A tyrosine flanked by glycines is the only aromatic residue at this site on a DUF1934 domain-containing protein from Bacillota. Around it lie strands bearing aliphatic and charged side chains, with loops alongside. The binder is an antibody Fv, numbered sequentially along each chain.

Target: MAEHVQITVRSTSRFGGQEDQLIFRGTGTLEKLPEGWHLRYEAANEADGSAIVSDVKLETATHRAVVINEADSGGYGLLLDPKTPTATRIDGGDGGSLTLNVVTQEVAWQLSRQGHGFITLAYTLLIGTQPLSVLRVELTLTKEENRT

Starting design: VH: EVQLQESGPSLVKPSQTLSLTCSVTGDVSDEDAWSWIRKFPGNKLEYMGYIDHEGETRYHPSLKSRISITRDTSKNQYYLQLNSVTTEDTATYYCASYKLDVWGAGTTVTVSS VL: DIVLTQSPATLSVTPGDSVSLSCRASQSIYPLLHWYQQKSHESPRLLIKYIAELMSGIPSRFSGSGSGTDFTLSINSVETEDFGMYFCQQSYRFPLTFGGGTKLEIK

All structures and binding outcomes here come from computation, not measurement. Each mutant is built on and compared with the baseline, the best design so far.

## Mutant 1: heavy CDR-H2

Mutant: heavy p.His53Asp; predicted classification: strongly affinity-enhancing. The starting design has no reliable placement on the target, and the new aspartate makes no consistent contact, so contacts do not explain the gain. Attraction to the nearby target Arg113 is one possibility. This mutant becomes the baseline.

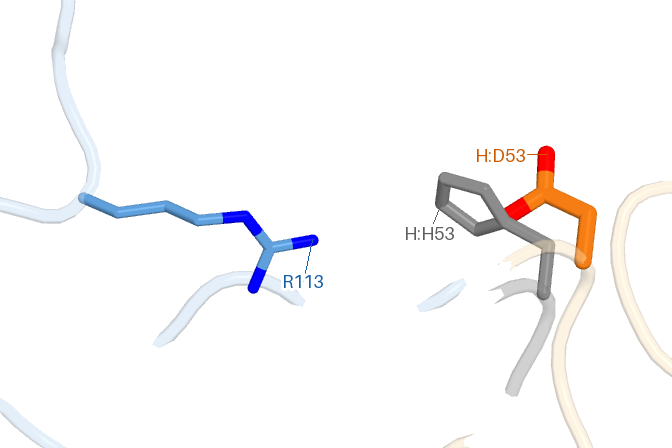
Heavy p.His53Asp near target Arg113, with the old side chain gray, the new one orange and target residues blue. Throughout, dashed lines are the polar contacts of just the one model drawn; the text goes by what most predictions agree on, which may be fewer bonds.

## Mutant 2: light CDR-L1

As far as binding the target goes, light p.Pro31Phe is predicted to be beneficial. Proline rests against target Val66 and Gly77; phenylalanine also reaches Leu78 and Leu79, probably burying more of this nonpolar patch. Light Tyr30 trades target Gly77 and a hydrogen bond to the Ala87 backbone for packing on Ile68 and a hydrogen bond to Glu70. Heavy Glu54 meets target Arg113, while heavy Asp32 leaves target Pro34. The swap is kept.

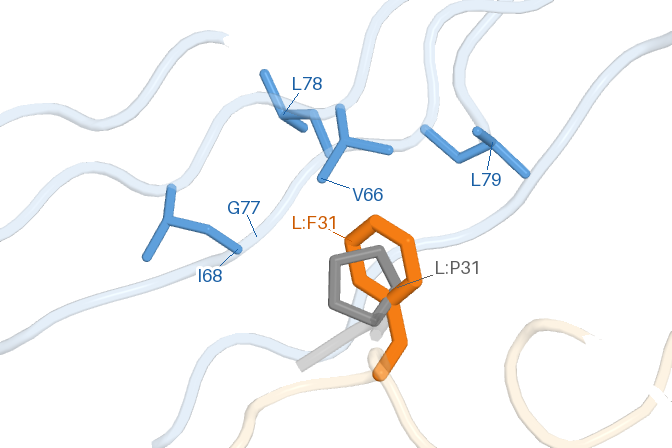
Light p.Pro31Phe with target Val66, Ile68, Gly77, Leu78 and Leu79.

## Mutant 3: heavy CDR-H2

The computed binding call for heavy p.Glu56Asp against the target is no change. Either acid only grazes target Met1, so shortening the side chain by a methylene appears to cost little. The baseline stands.

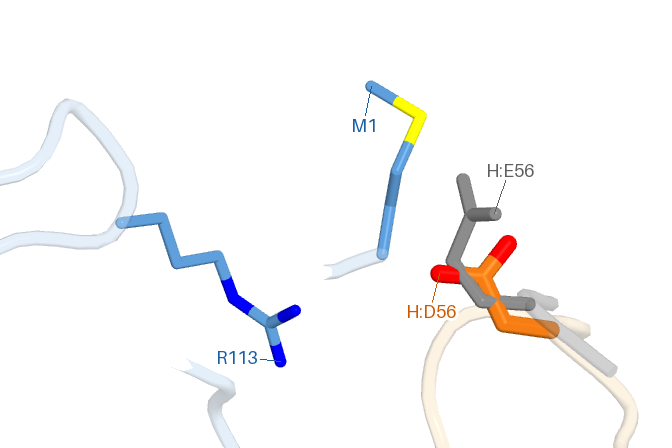
Heavy p.Glu56Asp with target Met1 and Arg113.

## Mutant 4: heavy CDR-H3 and light CDR-L3

Mutant: heavy p.Tyr98Val + light p.Ser91Trp; predicted classification: strongly affinity-reducing. Heavy Tyr98 lies across target Pro34 and Glu35, whereas the shorter valine reaches only Pro34. Light Trp91 preserves the backbone hydrogen bond to target Lys57, but light Tyr50 loses target Leu79. Reduced loop coverage or the bulk of tryptophan could be responsible. Neither swap is kept.

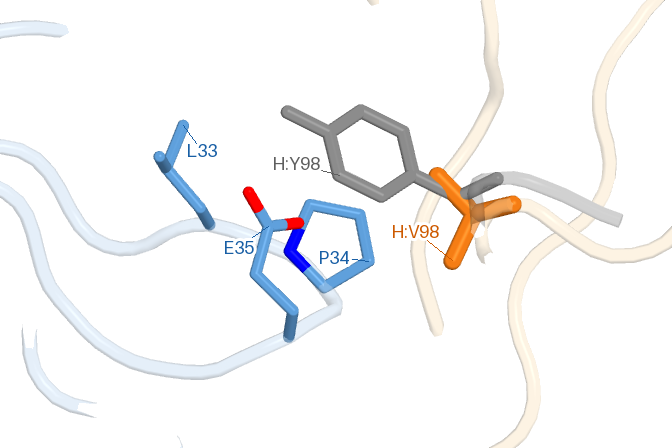
Heavy p.Tyr98Val with target Leu33, Pro34 and Glu35.

## Mutant 5: light CDR-L1 and CDR-L3

For binding, light p.Phe31Tyr + light p.Ser91Pro is predicted to be highly detrimental. The Fv no longer settles reliably on the target. Tyrosine may force a hydroxyl into the patch around target Val66 and Leu79. Proline restricts the main chain and lacks an amide hydrogen, which may disturb the backbone link to target Lys57. These effects cannot be separated, and the pair is dropped.

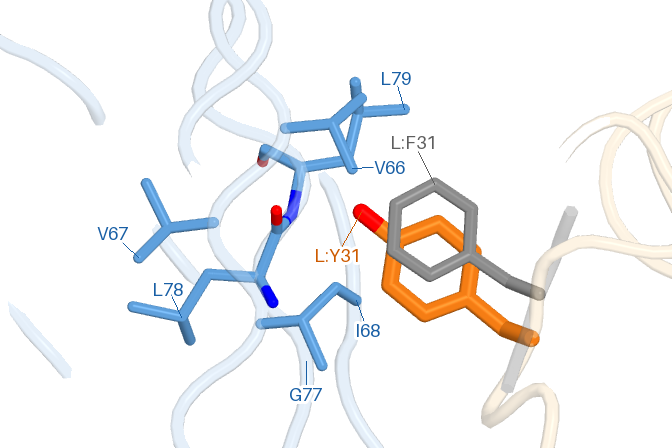
Light p.Phe31Tyr with target Val66, Ile68, Gly77, Leu78 and Leu79.

## Mutant 6: light CDR-L3

The modelled binding call for light p.Ser91Ile is no change. Isoleucine, like serine, hydrogen-bonds to target Lys57 through its backbone, suggesting that the serine hydroxyl is dispensable. The baseline retains serine.

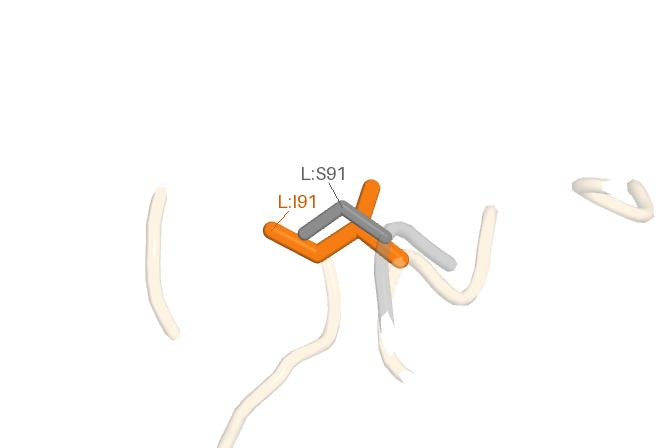
Light p.Ser91Ile, with no target residue near enough to be drawn.

## Mutant 7: heavy CDR-H3

Mutant: heavy p.Lys99Asn; predicted classification: affinity-enhancing. Lysine only brushes target Ala61, and asparagine has no lasting partner. Elsewhere, heavy Glu31 gains a salt bridge with target Lys32, while light Tyr92 slips off target Ile68. The benefit is probably indirect, perhaps a small repositioning that permits the new charge pair. Asn99 joins the baseline.

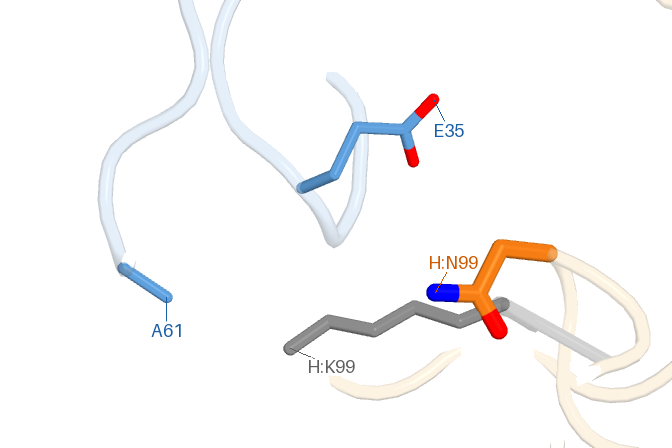
Heavy p.Lys99Asn with target Glu35 and Ala61.

## Mutant 8: heavy CDR-H2

On the updated baseline, heavy p.Glu56Asp is predicted to be neutral for binding. Aspartate now sits against target Met1, which glutamate only skims, yet the closer contact brings no evident benefit. Glutamate stays.

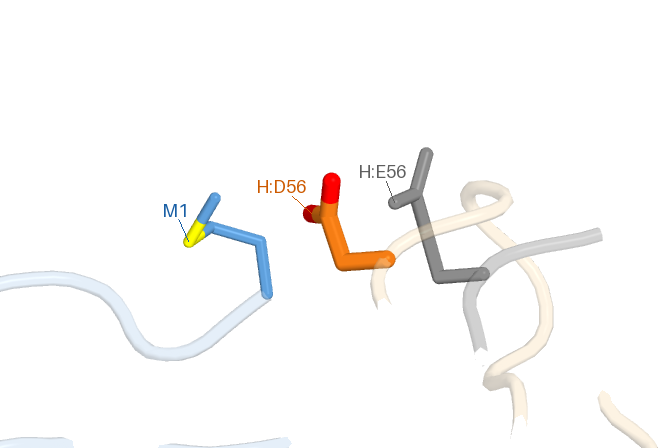
Heavy p.Glu56Asp beside target Met1.

## Mutant 9: light CDR-L3

The computed binding call for light p.Ser91Gly + light p.Tyr92Leu is a gain. Glycine maintains the backbone bond to target Lys57. Leucine gives up the tyrosine's hydrogen bond to target Glu70 and nestles against Ile68, while light Tyr30 recovers target Gly77. Aliphatic packing and a more pliable loop may both help, though neither swap can be credited alone. Both are carried forward.

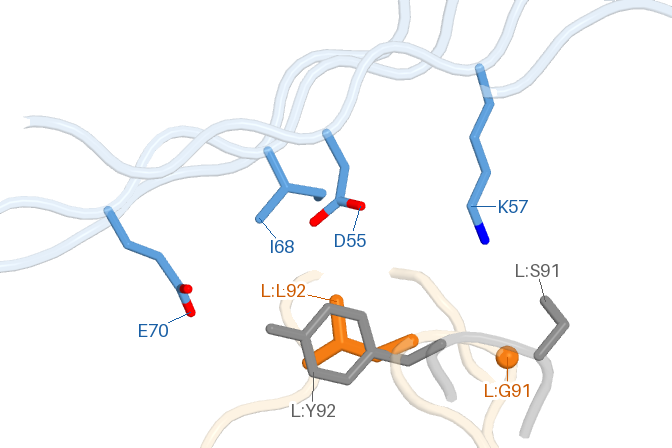
Light p.Ser91Gly + light p.Tyr92Leu with target Asp55, Lys57, Ile68 and Glu70.

## Mutant 10: light CDR-L2 and CDR-L3

Mutant: light p.Glu53Lys + light p.Arg93Tyr; predicted classification: strongly affinity-reducing. In the baseline, light Glu53 pairs with target Arg64, and light Arg93 pairs with target Asp55 and Glu70 despite the nearby positive charge of Arg40. The mutant has no dependable placement. Reversing one charge and removing the other plausibly spoils the electrostatic match. The baseline is unchanged.

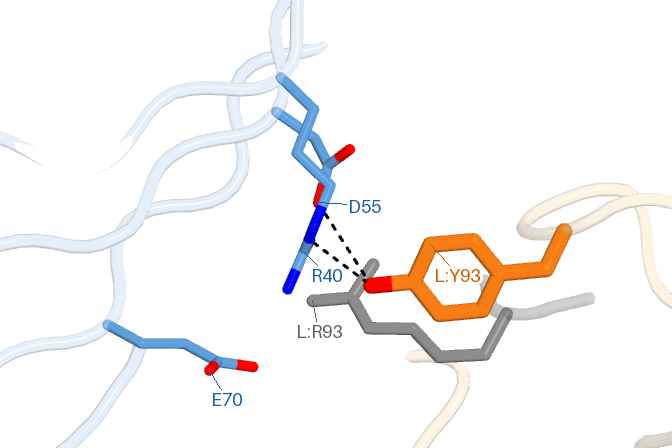
Light p.Arg93Tyr with target Arg40, Asp55 and Glu70.

## Mutant 11: light framework and CDR-L2

As far as binding goes, light p.Lys49Asn + light p.Glu53Trp is expected to be highly detrimental. The framework lysine makes only glancing contact with target Glu59, whereas light Glu53 forms a salt bridge with target Arg64 that tryptophan cannot supply. No convincing complex emerges. The missing acid is the likelier cause, although this pair cannot establish that. Both swaps are discarded.

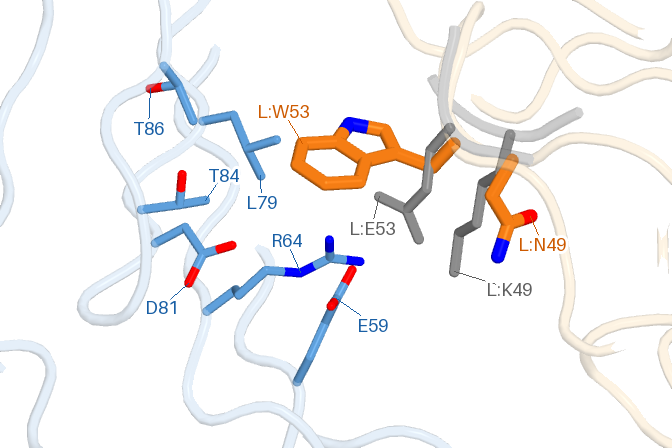
Light p.Lys49Asn + light p.Glu53Trp with target Glu59, Arg64 and Leu79.

## Mutant 12: light CDR-L1 and CDR-L3

The modelled binding call for light p.Phe31Leu + light p.Gly91Ser is a large loss. Leucine retains target Gly77 and Leu79 but misses Val66 and Leu78. Light Tyr30 also loses target Gly77 and its hydrogen bond to Glu70. Serine keeps the backbone bond to target Lys57 and served in earlier baselines, so poorer coverage of the patch is the more plausible explanation, though unproven. The baseline holds.

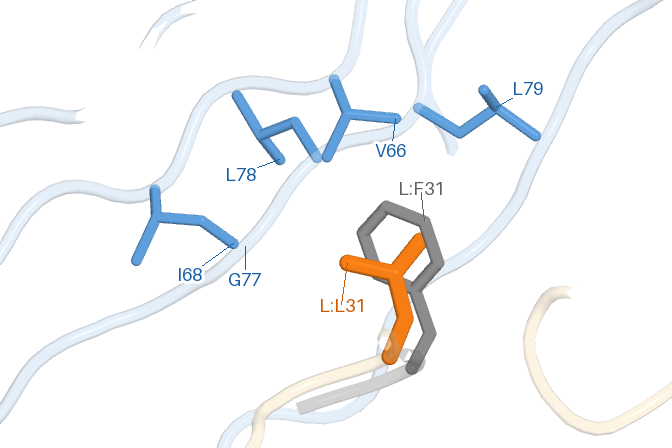
Light p.Phe31Leu with target Val66, Ile68, Gly77, Leu78 and Leu79.

## Mutant 13: heavy CDR-H1 and light CDR-L3

Mutant: heavy p.Ala33Val + light p.Arg93Tyr; predicted classification: strongly affinity-reducing. Valine touches target Pro34 as alanine does, but heavy Glu31 loses its salt bridge with target Lys32. Light Tyr93 offers a hydrogen bond to target Glu70 in place of the arginine's salt bridges with Asp55 and Glu70. A neutral hydroxyl probably serves these acids less well, although the larger valine may also contribute. Neither swap is adopted.

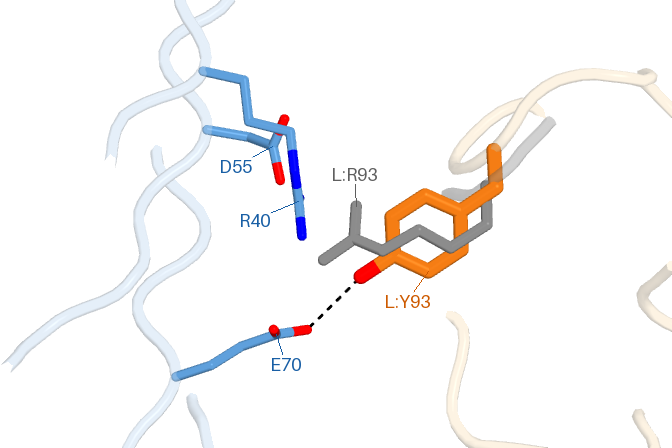
Light p.Arg93Tyr beside target Arg40, Asp55 and Glu70.

## Mutant 14: light CDR-L2

For binding the target, light p.Glu53Tyr is predicted to be highly detrimental. The ring leans on target Leu79, but the salt bridge with Arg64 disappears. Heavy Tyr50 loses its hydrogen bond to target Glu31, and light Tyr30 and Leu92 leave target Gly77 and Ile68, respectively. This isolated swap suggests that the charge pair helps position the whole Fv, consistent with the lysine and tryptophan mutants here. Glutamate remains.

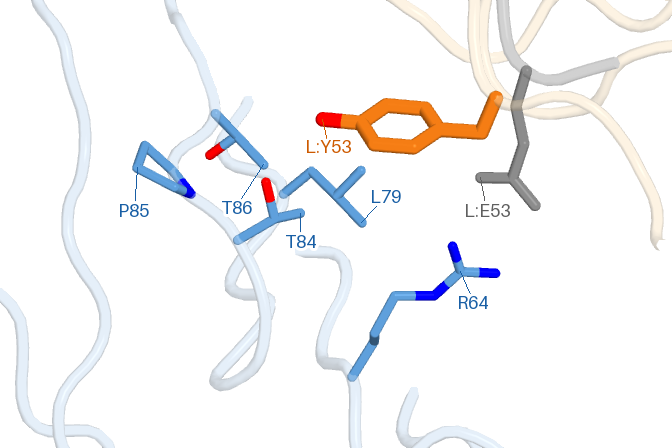
Light p.Glu53Tyr with target Arg64, Leu79 and Thr86.

## Mutant 15: heavy CDR-H2 and light CDR-L1

The computed binding call for heavy p.Glu54Ala + light p.Leu32Asn is a large loss. Alanine lacks the carboxylate that pairs with target Arg113 and hydrogen-bonds to the Met1 backbone. Asparagine puts a polar amide where leucine meets target Ile68. Either change could explain why the mutant finds no reliable placement, and both are set aside.

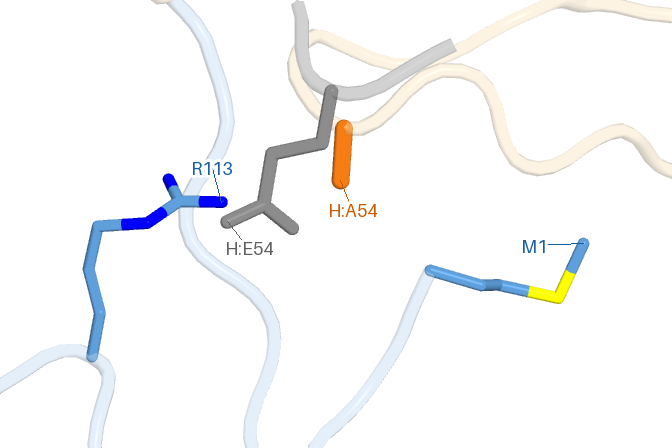
Heavy p.Glu54Ala with target Met1 and Arg113.

## The resulting design

The best design is mutant 9, carrying heavy p.His53Asp + p.Lys99Asn and light p.Pro31Phe + p.Ser91Gly + p.Tyr92Leu. It is predicted to bind far better than the start, with a confidently modelled interface in which heavy Asp53 now pairs with target Arg113.

Final design: VH: EVQLQESGPSLVKPSQTLSLTCSVTGDVSDEDAWSWIRKFPGNKLEYMGYIDDEGETRYHPSLKSRISITRDTSKNQYYLQLNSVTTEDTATYYCASYNLDVWGAGTTVTVSS VL: DIVLTQSPATLSVTPGDSVSLSCRASQSIYFLLHWYQQKSHESPRLLIKYIAELMSGIPSRFSGSGSGTDFTLSINSVETEDFGMYFCQQGLRFPLTFGGGTKLEIK

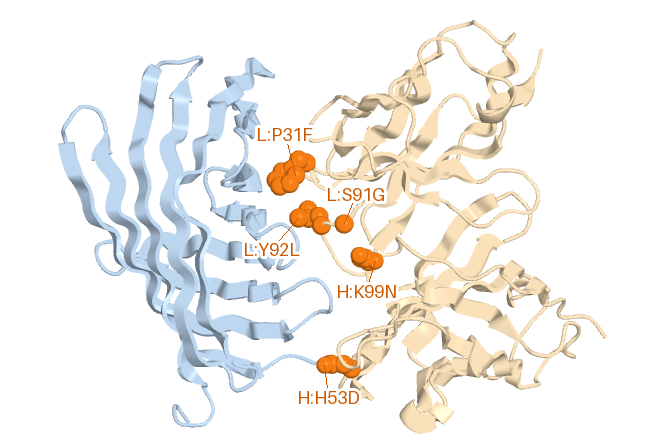
The final complex, with the target pale blue, the binder pale orange and side chains that differ from the start as orange spheres.

The predictions favor nonpolar light-chain packing on the target's strands: phenylalanine at light 31 over target Val66 and Gly77 to Leu79, and leucines at light 32 and 92 against target Ile68. Light Tyr30 covers target Gly75 to Gly77 and bonds to Glu70, while heavy Tyr98 spans the target loop from Leu33 to Glu35.

Around this packing, they favor complementary charges. The clearest case is glutamate at light 53 facing target Arg64. The model also pairs arginine at light 93 with target Asp55 and Glu70, acids at heavy 53 and 54 with target Arg113, and an acid at heavy 31 with target Lys32. Heavy 99 does better with asparagine than lysine, heavy 56 accepts either acid, and light 91 tolerates glycine, serine or isoleucine, binding through its backbone.

Above all, the predictions argue against replacing the acid at light 53. With less certainty, because the swaps come in pairs, they discourage removing charge at light 93 or heavy 54, shrinking the rings at light 31 or heavy 98, adding polarity at light 31 or 32, and placing proline or tryptophan at light 91.